# Reading a nanobody's interface with a HEPN domain protein

The starting design is a 118-residue nanobody, and its target is a bacterial HEPN domain-containing protein, possibly just one domain of it.

Target sequence: MTAKRITTRKIERTKYVVYLKKAEEFYYTMLEAKNEKRWNAVGLNAIHCAISACDAVLVFHLGLRSSGDDHSDAADLLSTVSNIQDIKQKSKTLANILSKKNLVEYEDRDFLENEAETLIKLTTRFFDWVKSKIGT

Starting nanobody: QVQLVESGGGLVQAGGSLRLSCAASGSVSRILTTGWYRQAPGKQRDFLAVINGRGITNYADSVKGRFTISRDNAKNTAYLQMNSLKVEDTAVYYCAAFVYRRGLREYWGQGTQVTVSS

Backbone model:
């Protein structure tokens, strides 16, 4: 089987700030949910923080973002941005975060405190890295 | 709330250089990014370059290596240095600033004509 093609959507590069601001909103909402011990909400906001932060990087550097149903495509796209230090390591971090999306959003059980704490650490690490590369 | 004025356009021979300026006034401390675009007659507006508040830049593939975006924060002015100009670079050049305050706001300059003769 040949390699899959990733569906993308063109976005004006200067609009990356929209995705960065969305990531910030999700990040702070994640922290508030943690303070209230709302672990499902922590998981949801962590996932969307990471997605929006990744989109900010892709839009800034490539002028596009993933538009398909497979969220692992975002991590694959991120790995192709060749002029950012640590891109391969951070793409793997993103893939790890996104691997929890189905658990967070669709499983018929609660997201657990230890699972949420793990996502908080990974998402904070990923978002801090994004801000260091394209933050305003 | 932000006004942008481009300058520095004109007629230049192929192979030559030109520097465009984009002077910003008004609520300039809120500008997150500044970009340069161009539009030739009958064509869509093309992205050229972007610079953010931390000085990080990116370029369209068509101008990498020939064009350089920069800024002078003391003068609230962004620049586009254009080298090795080609006839196909002939266009109206626009700067744009993007501000975030209760949502994203876009501000555009009036444009400056660049004409490259063979």
């Amino acid at each position: 089987m040949t390699a899959k093609r990733i569906t993308t959507r063109k976005i004006e590069r200067t609009k990356y700030v929209v995705y960065l601001k969305k990531a910030e909103e999700f990040y702070y909402t994640m922290l508030e949910a943690k303070n209230e011990k709302r672990w499902n909400a922590v998981g949801l906001n962590a996932i969307h923080c990471a997605i929006s932060a990744c989109d900010a990087v892709l839009v800034f550097h490539l002028g596009l973002r993933s538009s398909g149903d497979d969220h692992s495509d975002a991590a694959d796209l991120l790995s192709t941005v060749s002029n950012i230090q640590d891109i391969k390591q951070k793409s793997k971090t993103l893939a790890n975060i996104l691997s929890k999306k189905n658990l967070v959003e669709y499983e018929d059980r609660d997201f657990l405190e230890n699972e949420a704490e793990t996502l908080i650490k990974l998402t904070t690490r990923f978002f801090d890295w994004v801000k260091s590369k394209i933050g305003t | 709330q932000v006004q942008l004025v481009e300058s520095g356009g004109g007629l230049v021979q192929a192979g030559g250089s030109l520097r465009l300026s984009c002077a910003a006034s008004g609520s300039v401390s809120r500008i997150l990014t500044t970009g340069w675009y161009r539009q030739a007659p009958g064509k869509q507006r093309d992205f050229l370059a972007v610079i953010n508040g931390r000085g990080i830049t990116n370029y369209a593939d068509s101008v990498k290596g020939r064009f350089t975006i920069s800024r002078d924060n003391a003068k609230n002015t962004a620049y586009l240095q254009m080298n090795s100009l080609k006839v196909e670079d002939t266009a109206v050049y626009y700067c744009a600033a993007f501000v975030y305050r209760r949502g994203l706001r876009e501000y555009w300059g009036q444009g400056t004509q660049v004409t490259v003769s063979s």

All structures and outcomes here are computational predictions, not measurements. Residues are numbered sequentially along each chain, without an antibody numbering scheme.

The binder's CDR1 loop rests against target Y16, V17 and T136. CDR2 reaches target F60, H61 and the C-terminal tail, while CDR3 follows the target helix from T14 to K21. The framework also takes part: Y37 hydrogen-bonds to target E12 and T14, and F47 leans on target R13.

Each candidate modifies the working design, meaning the best one so far.

## 1. L32A and V50A

Binder L32 touches target V17 and T136, and V50 touches target T14 and F60. Scored against the target, this candidate shows a large predicted loss in affinity. No reliable pose emerges, perhaps because alanine is too small to fill these spaces.

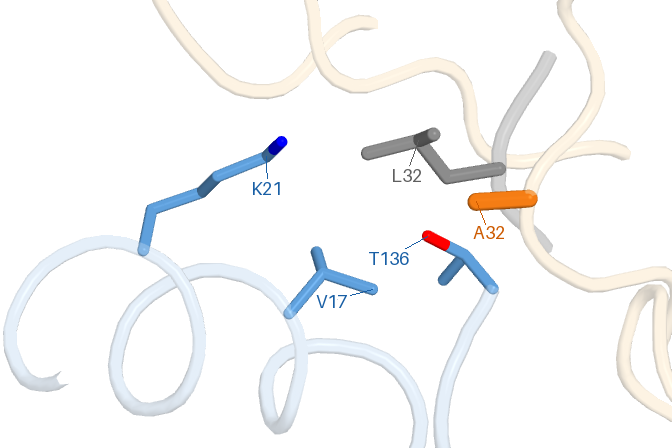
Binder L32A near target V17, K21 and T136, with the old side chain gray, the new one orange and target residues blue. In every panel, a dashed line is a polar contact in that particular model; the text follows the consensus of the predictions, so the two can differ.

## 2. G35Y and N58L

Binder G35 grazes target T14, while N58 hydrogen-bonds to target R13 and H61. After these replacements, the modelled interface is plausibly far less stable. The binder cannot be placed confidently. Tyrosine may crowd the glycine's space, and leucine's side chain cannot hydrogen-bond.

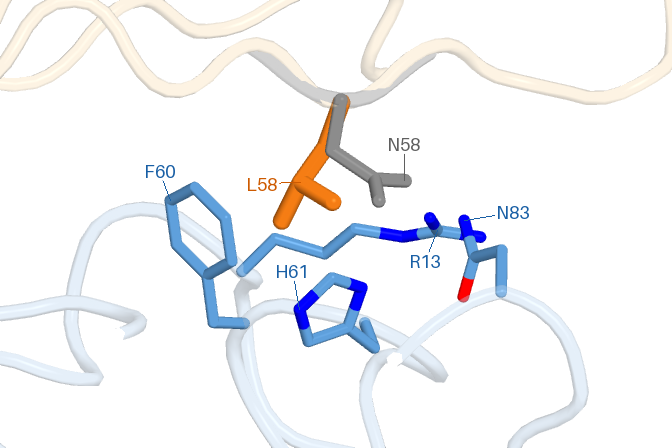
Binder N58L, overlaid on the earlier pose, near target R13, F60 and H61.

## 3. N52F and L104Y

Binder N52 hydrogen-bonds to target Y16 and the I134 backbone, and L104 touches target V18. Compared with the working design, the candidate shows a steep loss of predicted affinity. Its contacts are uncertain, but both rings add bulk, and phenylalanine may leave polar partners unsatisfied.

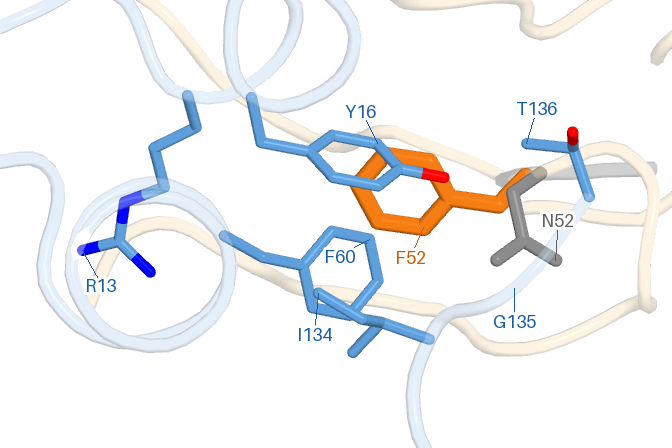
Binder N52F, overlaid on the earlier pose, near target Y16 and I134.

## 4. N58V, F98L and Y100W

Binder N58 bonds to target R13 and H61, while F98 and Y100 rest on target T14 and K21, respectively. Scoring places this candidate's predicted binding far below the working design's. No dependable pose results. Losing the amide at 58 may matter, though either CDR3 replacement could contribute.

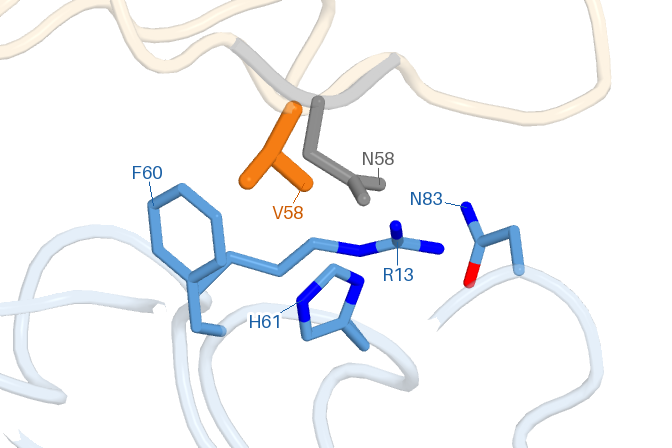
Binder N58V, overlaid on the earlier pose, near target R13 and H61.

## 5. T33S and N58Q

Binder T33 lies against target Y16, and N58 bonds to target R13 and H61. Under these replacements, predicted affinity moves sharply downward, and the pose becomes uncertain. Even conservative changes may upset the fit: serine drops a methyl group, and glutamine holds its amide farther out.

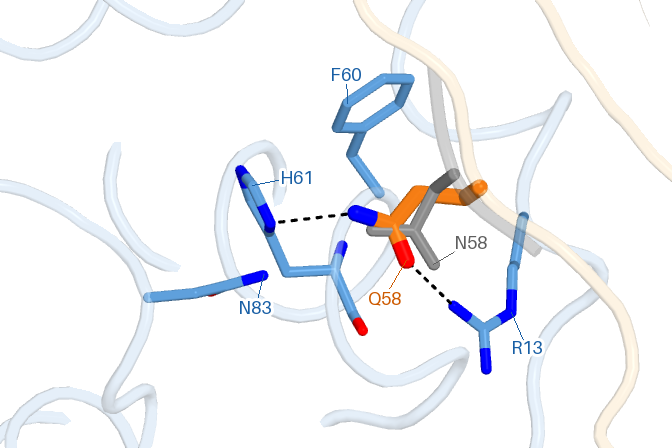
Binder N58Q beside target R13, F60 and H61.

## 6. G55D, F98N and L104I

Binder G55 has no lasting target contact, F98 touches target T14, and L104 touches target V18. Scored against the target, the candidate shows a predicted gain in affinity and becomes the working design.

Binder N98 hydrogen-bonds to the target's T14 backbone and touches its V17, while I104 spans target V17, V18 and K21. Binder Y37 gains packing against target E12 and T14, although L32 leaves target T136. A closer fit along the helix probably helps, but no replacement is tested alone.

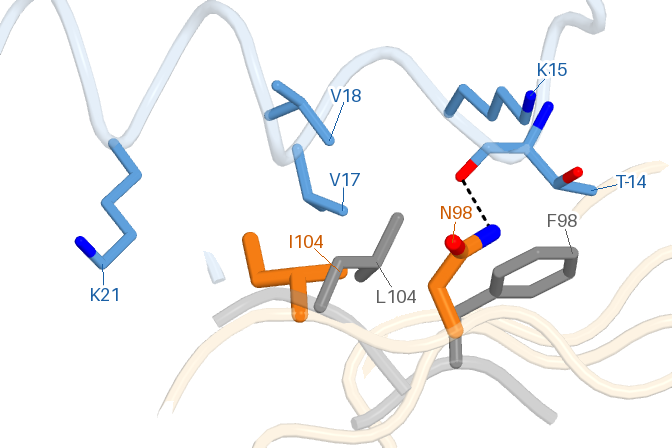
Binder L104I and F98N against target T14, V17, V18 and K21.

## 7. T34L and Y59E

Binder T34 and Y59 only brush target T14 and R13, respectively. The modelled interface is plausibly much less stable afterward, with no trustworthy pose. Such light contacts do not explain the loss.

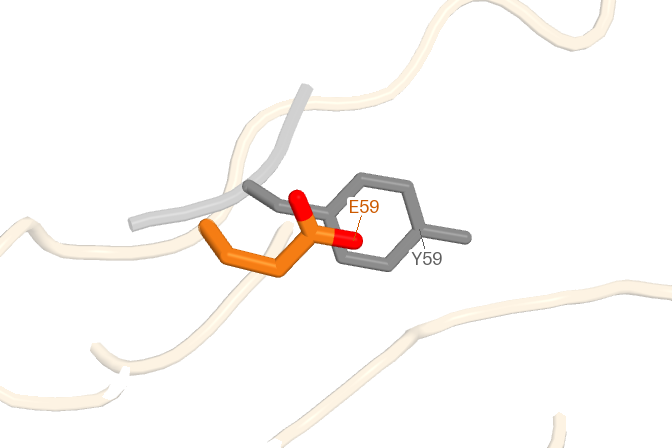
Binder Y59E, with no target residue close enough to draw.

## 8. N52S, R54D and E106Y

Binder N52 hydrogen-bonds to target Y16 and the I134 and G135 backbone. Binder R54 bonds to the target backbone at K131 and G135, and E106 forms a salt bridge with target K15. Relative to the working design, this candidate loses much of its predicted affinity. Its placement is unresolved. The shorter serine and aspartate may miss their partners, and tyrosine lacks the salt bridge's charge.

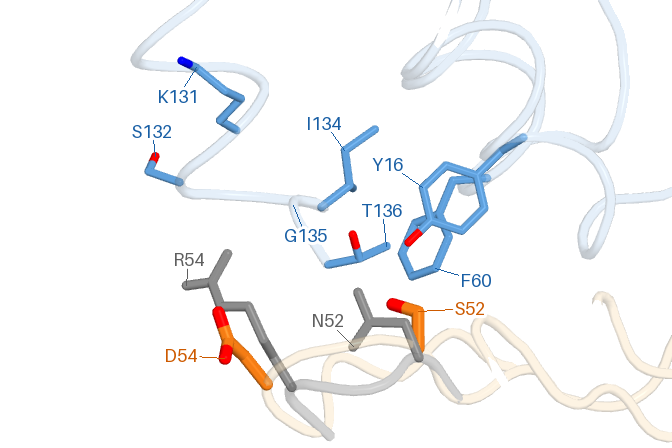
Binder N52S and R54D, overlaid on the earlier pose, near target Y16, K131 and G135.

## 9. R54K and Y100L

Besides its backbone bonds, binder R54 lies against target G135 and T136, while Y100 touches target K21. Scoring puts predicted binding above the working design's, and both replacements carry forward.

Binder K54 keeps the packing without the hydrogen bonds, and L100 only skims target K21. The contacts do not explain the gain, though they suggest that arginine's bonds are dispensable.

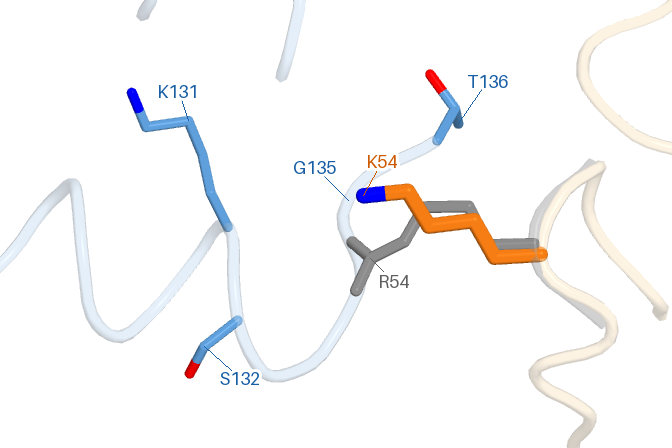
Binder R54K beside target K131, G135 and T136.

## 10. N58D, N98T and I104L

Binder N58 bonds to target R13 and H61, N98 bonds to the target's T14 backbone, and I104 covers target V17, V18 and K21. Under these replacements, expected affinity drops steeply. No clear pose forms. Shape may matter along the helix, and aspartate adds charge while giving up asparagine's hydrogen-bond donor.

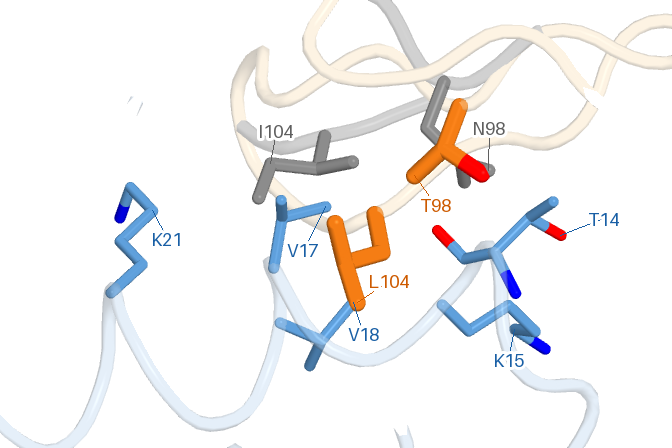
Binder I104L and N98T, overlaid on the earlier pose, near target T14, V17 and V18.

## 11. T34N, K54L and L100Y

Binder T34 and L100 graze target T14 and K21, respectively, and K54 rests on target G135 and T136. Against the target, this candidate scores a large predicted loss in affinity and has no reliable pose. Earlier working designs accommodate Y100, so suspicion falls more on the other replacements. Leucine may suit the target's polar tail poorly.

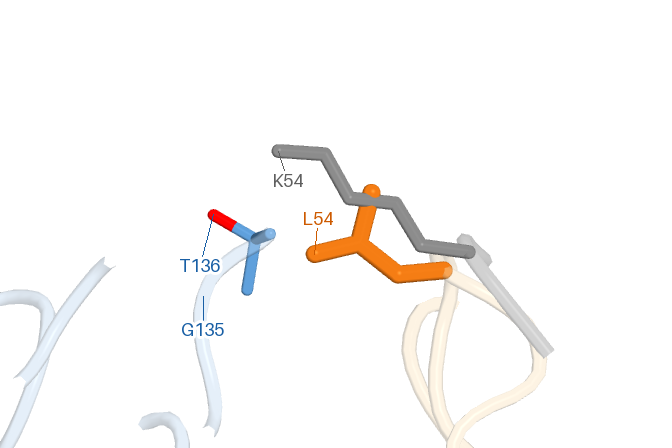
Binder K54L beside target G135 and T136.

## 12. L32M and N58Y

Binder L32 touches target V17, while N58 contacts target R13, F60 and H61. The resulting modelled interface is plausibly far less stable. New contacts cannot be assigned, but tyrosine may be another poor match for a site suited to a short amide. Methionine's share is unknown.

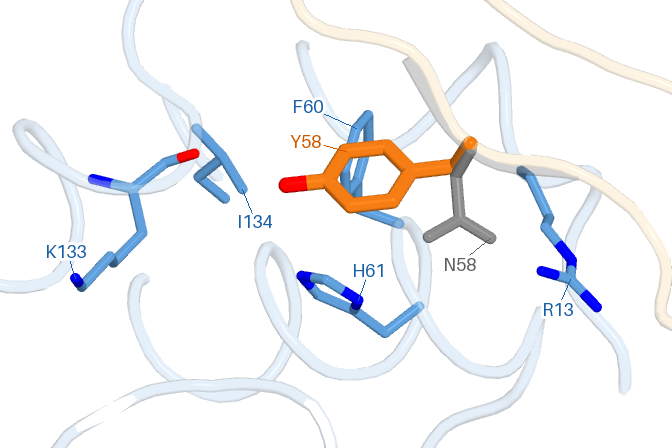
Binder N58Y, overlaid on the earlier pose, near target R13, F60 and H61.

## 13. L32I and N98L

Binder L32 meets target V17, and N98 bonds to the target's T14 backbone. Compared with the working design, the candidate shows a large loss of computed affinity, without a convincing pose. Leucine cannot make that bond, but neither can the starting phenylalanine, so altered shape at either position may also matter.

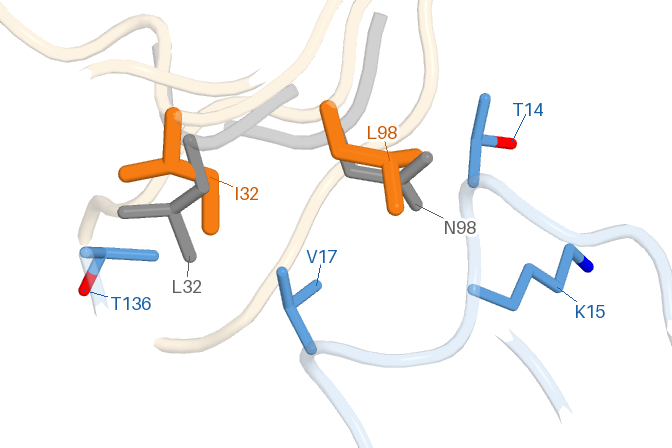
Binder N98L and L32I near target T14, V17 and T136.

## 14. T33V and T57F

Binder T33 hydrogen-bonds to the target's T14 backbone and touches its Y16, while T57 brushes target F60. Scoring places predicted binding above the working design's, so this candidate takes over.

Binder V33 nestles against target T14, Y16 and V17, whereas F57 still only brushes target F60. Binder R30 gains a bond to the target's T136 backbone, while V50 leaves target T14 and N58 loses its bond to target R13. Exchanging a hydroxyl for a methyl at 33 may improve hydrophobic packing, though T57F could also contribute.

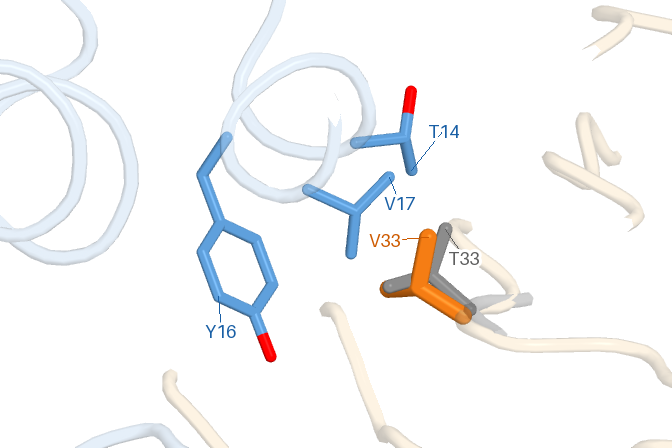
Binder V33, from the T33V replacement, beside target T14, Y16 and V17.

## 15. R30G, I56N and E106L

Binder R30 bonds to the target's T136 backbone, I56 sits against target F60 and I134, and E106 pairs with target K15. With these replacements, predicted affinity moves far downward.

The pose shifts. Binder G30 has no lasting contact, N56 grazes target S132 and K133, and L106 grazes target T14. Binder Y37 and N58 also lose contacts. Removing hydrophobic packing and polar anchors together probably unseats the nanobody.

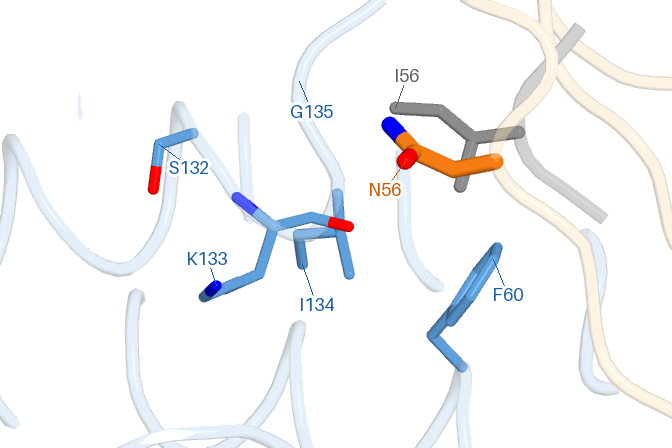
Binder I56N near target F60, K133 and I134.

## The final design and what the target favors

Candidate 14 is the overall best, with a confidently modelled interface and far better predicted binding than the start. It carries T33V, R54K, G55D, T57F, F98N, Y100L and L104I.

Final sequence: QVQLVESGGGLVQAGGSLRLSCAASGSVSRILVTGWYRQAPGKQRDFLAVINGKDIFNYADSVKGRFTISRDNAKNTAYLQMNSLKVEDTAVYYCAANVLRRGIREYWGQGTQVTVSS

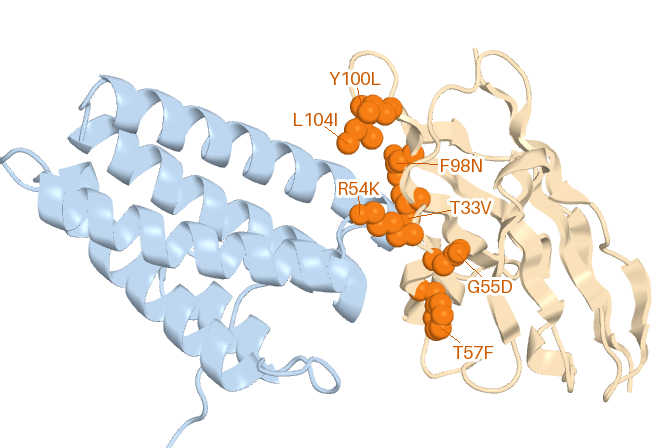
The whole final complex, with the target pale blue, the binder pale orange and side chains that differ from the start as orange spheres.

Because replacements always come in groups, preferences at single positions remain inferences. Along the target's T14 to K21 helix, the predictions favor branched hydrophobic binder residues L32, V33 and I104, a short amide at 98 to reach the backbone, and acidic E106 opposite target K15. The binder's framework meets target E12 with aromatic Y37 and W108 and positively charged R45.

Around target Y16, F60, H61 and the tail, the predictions favor hydrophobic binder residues V50 and I56, hydrogen-bonding N52 and N58, and lysine at 54. They disfavor every candidate that replaces binder N58, even with glutamine or aspartate. They also argue against shrinking the hydrophobic contacts, putting rings in place of small interface residues, and giving up the salt bridge to target K15.